The starting design is a nanobody (VHH) directed at the OCT domain of OBGC1, a probable chloroplastic GTP-binding protein from rice (Oryza sativa subsp. japonica).

Target sequence: ERRAPMNEFEIFHDKGTNTWNVVGAGIERFVQMTNWQYSESLKRFQHALEACGVNKTLIKRGVKEGDTVVVGEMEMVWTD

Starting nanobody: QVQLVESGGGSVQAGGSLRLSCAASGSTFSIDNMGWYRQAPGKQRELVAAIESDGSTDYADFVKGRFTISRDNAKNTVYLQMNSLKPEDTAVYYCKAVYIDRDSPLGEILYWGQGTQVTVSS

Residues are numbered sequentially along each chain, not by an antibody scheme. All structures here are models, and each mutation's effect comes from comparing computed interfaces, with nothing measured.

The nanobody's CDR3 runs alongside a target strand, with G107, E108 and L110 making backbone hydrogen bonds to target V77 and E75. Binder L106 lies against target V69, M76 and W78, while binder D101 and D103 form salt bridges with K43 on a target helix. In CDR1, T28 and F29 meet the target loop around Q37 and Y38.

The first variant, F29Y, has stronger predicted binding than the starting design. The ring still rests against target Q37, Y38, S39 and L42, and the tyrosine adds a hydrogen bond to the backbone of target W36. Binder V2 and Y111 also pick up contacts with target W36 and M74. The hydroxyl probably helps by finding a polar partner without displacing the ring. This variant becomes the running best.

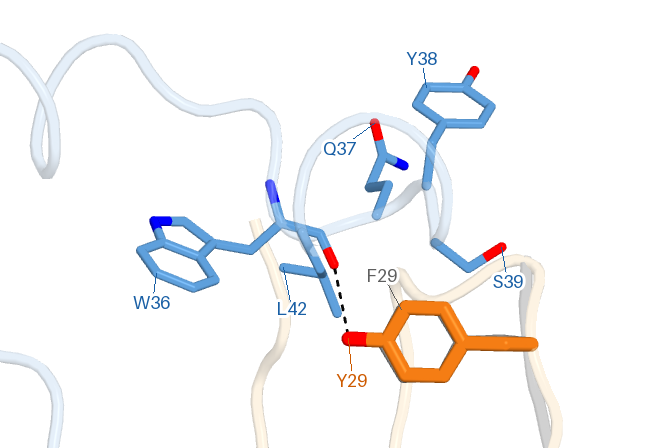
F29Y beside target W36, Q37, Y38, S39 and L42, with the old side chain gray, the new one orange and the target's residues blue. The close-ups each come from a single predicted structure, whose polar contacts are dashed; the description keeps to bonds found in a majority of the models.

G107F, in CDR3, weakens predicted binding relative to the running best. The glycine's backbone hydrogen bond with target V77 disappears, and the new ring reaches the V69, M76 and W78 patch used by binder L106. Meanwhile L106 takes over backbone bonding to target T79 from binder S104 and P105. The loop seems to slip out of register to accommodate the ring.

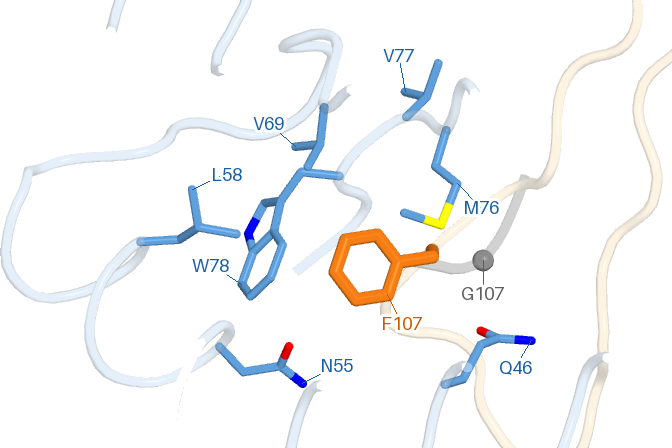
G107F with target Q46, N55, L58, V69, M76, V77 and W78.

With G107M, predicted binding is also weaker. Methionine enters the same hydrophobic patch, the bond with target V77 is again lost, and the T79 pairing again passes to binder L106. Even a flexible side chain of this size appears to disturb the strand pairing, so glycine stays.

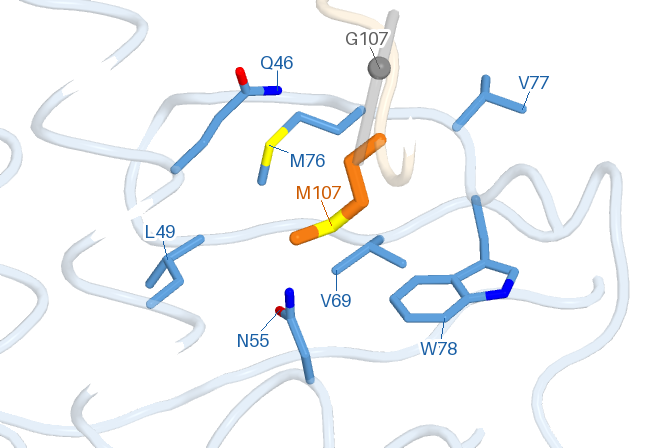
G107M with target Q46, L49, N55, V69, M76, V77 and W78.

L110P makes predicted binding much weaker. Proline still touches target E75 and V77, but it has no amide hydrogen, and leucine's backbone hydrogen bond with E75 is gone. Binder W112 loses its own bond to E75, and Y111 leaves target M74. This end of the paired strand probably depends on the backbone bond at 110.

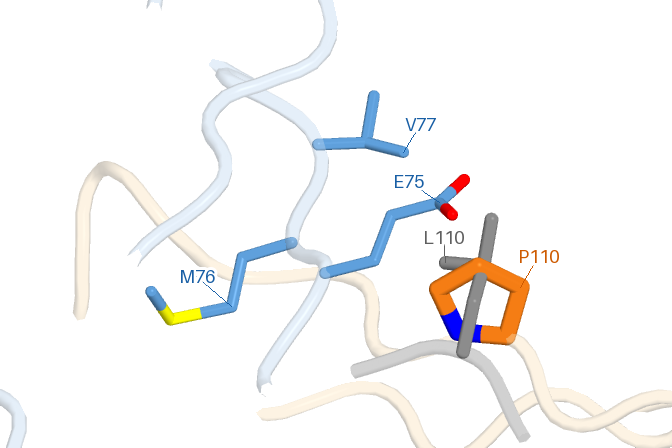
L110P with target E75, M76 and V77.

Predicted binding weakens with E108L. Leucine keeps the backbone pairing and contact with target V77 but loses the glutamate's contact with T79, and binder V2 parts from target W36. A polar side chain may suit this spot beside a threonine better, although the glutamate has no salt bridge to account for the preference.

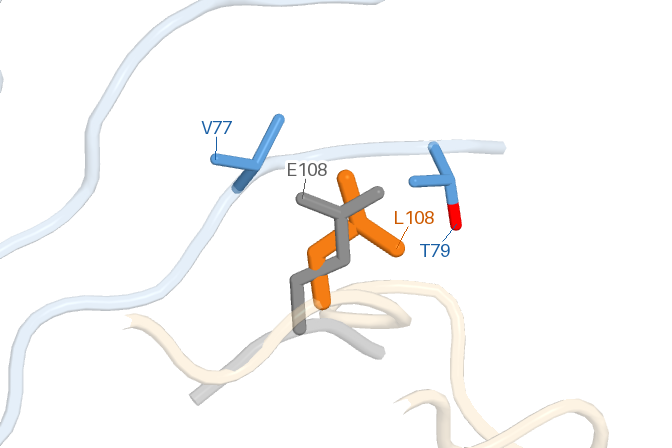
E108L with target V77 and T79.

For L106D, predicted binding is much weaker. The leucine lies against target V69, M76 and W78, with its backbone bonded to Q46, whereas the aspartate variant cannot be placed reliably on the target. There are no new contacts to read, but the cost of putting a charge into a hydrophobic pocket is a likely cause.

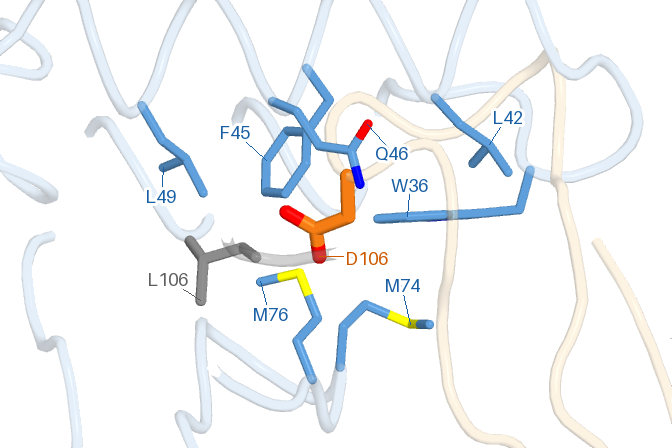
L106D laid onto the earlier design's pose, with target W36, L42, F45, Q46, L49, M74 and M76.

E108I gives much weaker predicted binding. The glutamate pairs with target V77 and touches T79, but with isoleucine no dependable binding arrangement emerges. Both hydrophobic replacements therefore fall short of glutamate, and the contacts do not explain why this one costs so much more than leucine.

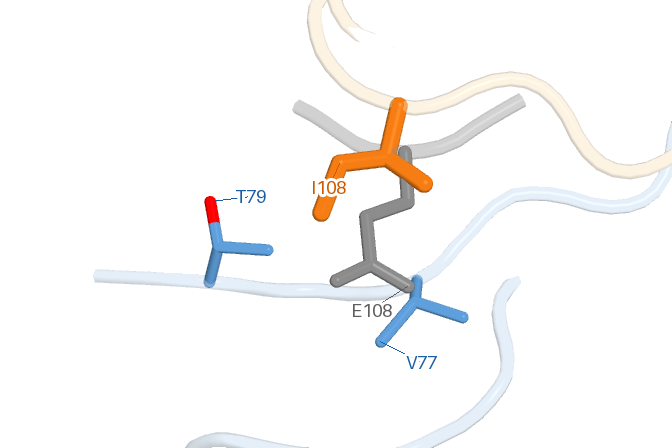
E108I laid onto the earlier design's pose, with target V77 and T79.

G26T, in CDR1, leaves predicted binding about the same. In the running best, the glycine backbone hydrogen-bonds to target Q37, while threonine simply leans against that residue. The exchange seems to be an even one, and the mutation is not carried forward.

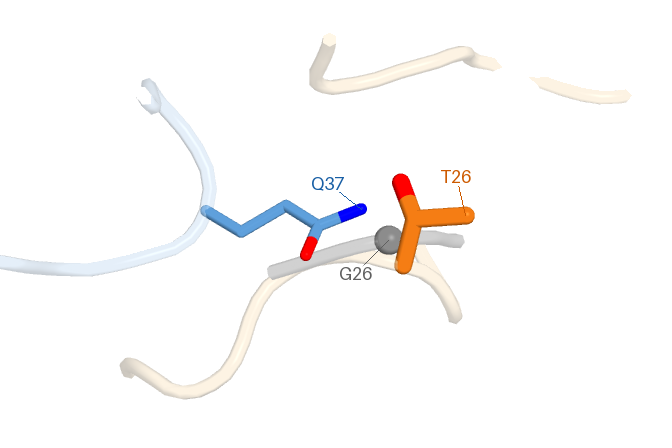
G26T with target Q37.

With D101N, predicted binding is stronger. This CDR3 residue gives up its salt bridge with target K43 and forms a hydrogen bond to Q46, which it previously only touched. Binder D103 also loses its salt bridge with K43, while Y99 gains contact with target S39 and I109 with Q46. A neutral amide paired with the glutamine may let the loop settle better against the helix than the charge pairs do. D101N joins F29Y in the running best.

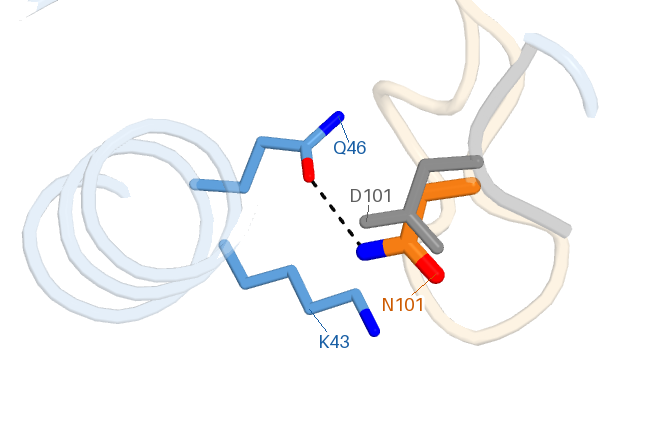
D101N with target K43 and Q46.

L106F weakens predicted binding. The ring retains leucine's contacts and extends to target L49, N55 and L58. However, binder S104 trades its backbone bond to target T79 for a bond to Q46, and binder Y99 and N101 lose close contact with target S39 and Q46, respectively. The larger residue appears to fit the pocket only by shifting its neighbours, so leucine remains.

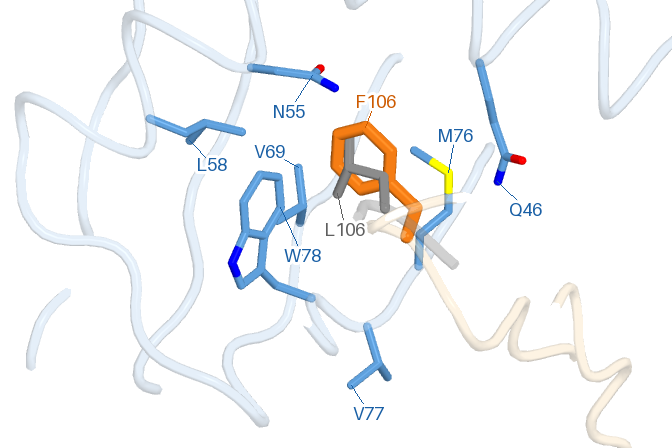
L106F with target Q46, N55, L58, V69, M76, V77 and W78.

Predicted binding is weaker for Y29A. Alanine still touches target S39 and makes a backbone hydrogen bond with Q37, but it lacks tyrosine's bond to W36 and its spread across Q37, Y38 and L42. Together with F29Y, this suggests that the site rewards an aromatic ring carrying a hydroxyl.

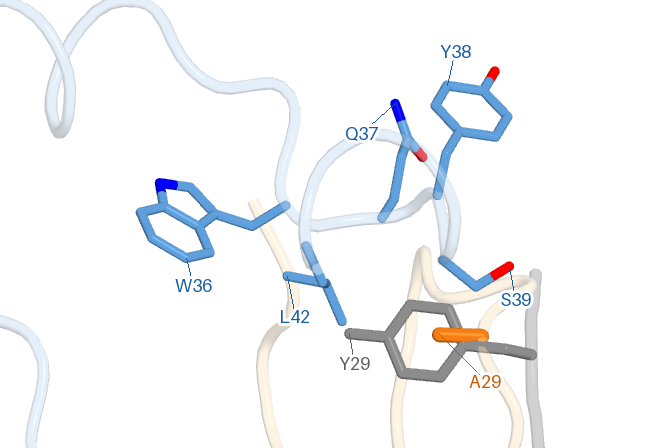
Y29A with target W36, Q37, Y38, S39 and L42.

P105R, in CDR3, makes no appreciable difference to predicted binding. Like proline, arginine lies against target W78 and D80 and pairs through its backbone with T79. Nearby, binder L106 gains contact with target L49 while G107 loses a bond to T79. The preserved backbone pairing may matter more here than the side chain, and proline is retained.

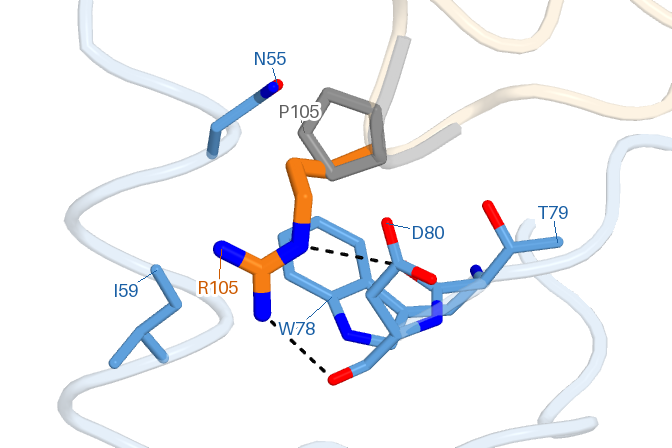
P105R with target N55, I59, W78, T79 and D80.

S104P leads to much weaker predicted binding. Serine touches target Q46 and bonds through its backbone to T79, whereas proline sits against K43, Q46 and H47 on the helix and lacks that bond. Binder P105 also loses its hold on target T79 and D80. A second consecutive proline probably forces the turn into a shape that draws it away from the end of the target strand.

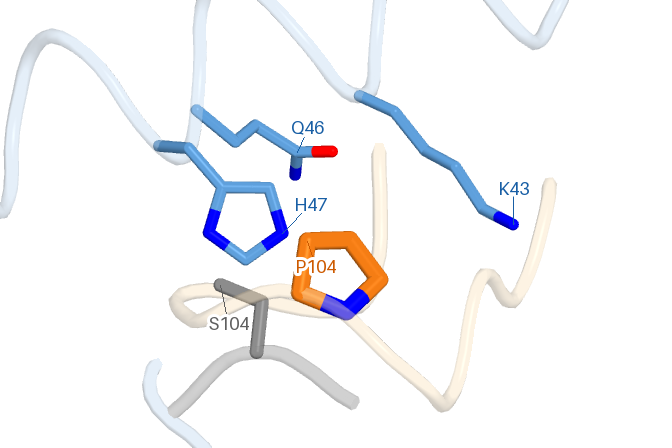
S104P with target K43, Q46 and H47.

L110V strengthens predicted binding. Valine keeps the backbone hydrogen bond and contact with target E75 but no longer reaches V77, so added contact does not explain the gain. Its β-branched side chain favors an extended backbone and may steady the pairing that proline disrupts. The running best is now F29Y/D101N/L110V.

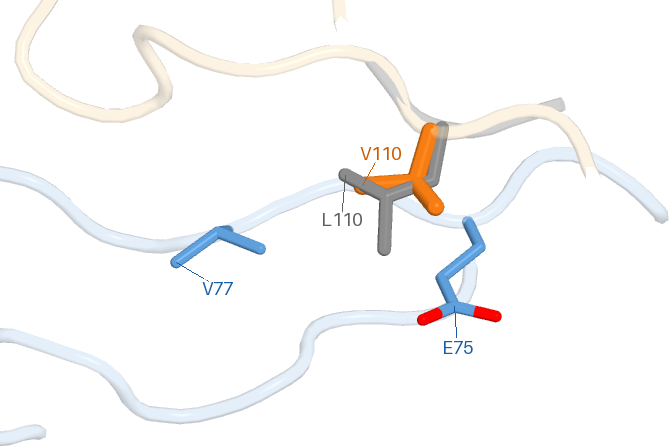
L110V with target E75 and V77.

On this new background, P105R again leaves predicted binding essentially unchanged. Arginine preserves proline's contact with target W78 and its pairing with T79, and this time forms a salt bridge with D80. Binder L106 gains contact with target L49 and L58, while G107 again loses its bond to T79. The charge pair brings no evident net benefit, so proline stays.

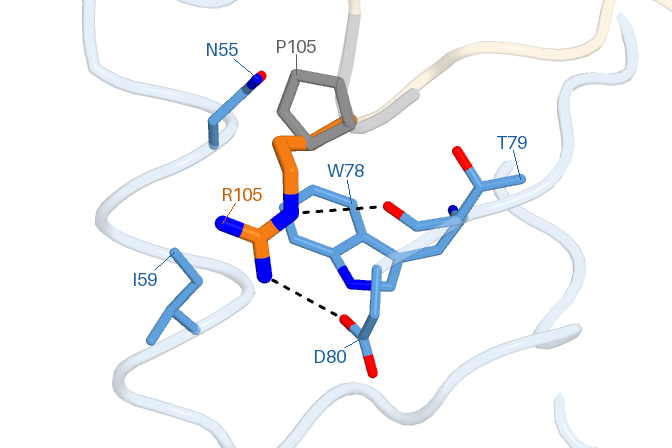
P105R with target N55, I59, W78, T79 and D80.

With G107S, predicted binding holds about level. Serine keeps the backbone pairing with target V77 and bonds to T79 through its side chain, where glycine uses its backbone. Binder S104 and P105 give up some of their bonding to T79. Unlike phenylalanine and methionine, serine seems small enough to leave the strand in register, but it is not adopted.

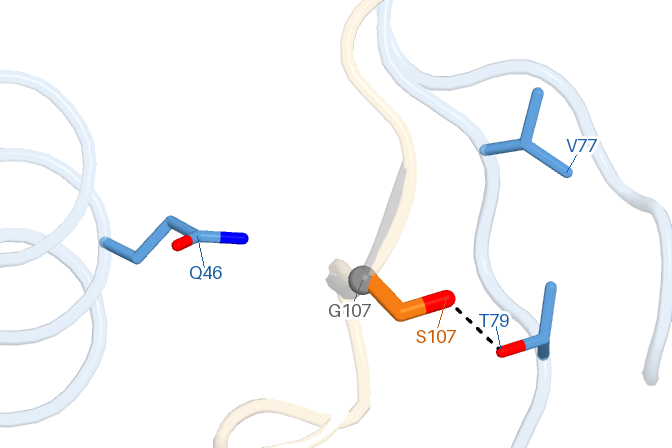
G107S with target Q46, V77 and T79.

The best design overall is F29Y/D101N/L110V, with a confidently modelled interface and much stronger predicted binding than the starting design.

Final sequence: QVQLVESGGGSVQAGGSLRLSCAASGSTYSIDNMGWYRQAPGKQRELVAAIESDGSTDYADFVKGRFTISRDNAKNTVYLQMNSLKPEDTAVYYCKAVYINRDSPLGEIVYWGQGTQVTVSS

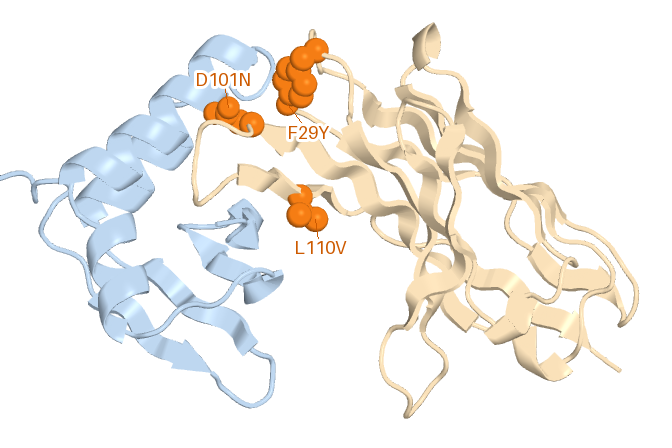
The whole final complex, with the target pale blue, the binder pale orange and the side chains that differ from the start as orange spheres.

Against this target, the predictions favor a CDR3 whose backbone stays paired with target E75, V77 and T79. On the binder, that means a small residue at 107 (glycine or serine), glutamate over leucine or isoleucine at 108, and valine over leucine at 110. Leucine at 106 suits the target's V69, M76 and W78 pocket best of the residues tried. Asparagine at 101, bonded to target Q46, is preferred to aspartate paired with K43, and tyrosine at 29 both covers the target's Q37 to L42 surface and reaches the W36 backbone. Binder position 26 tolerates threonine and 105 tolerates arginine. The predictions argue against proline at 104 or 110, bulk at 107, a negative charge or an aromatic ring at 106, and removing the ring at 29. Extra side-chain contact is disfavored wherever it comes at the expense of the backbone pairing.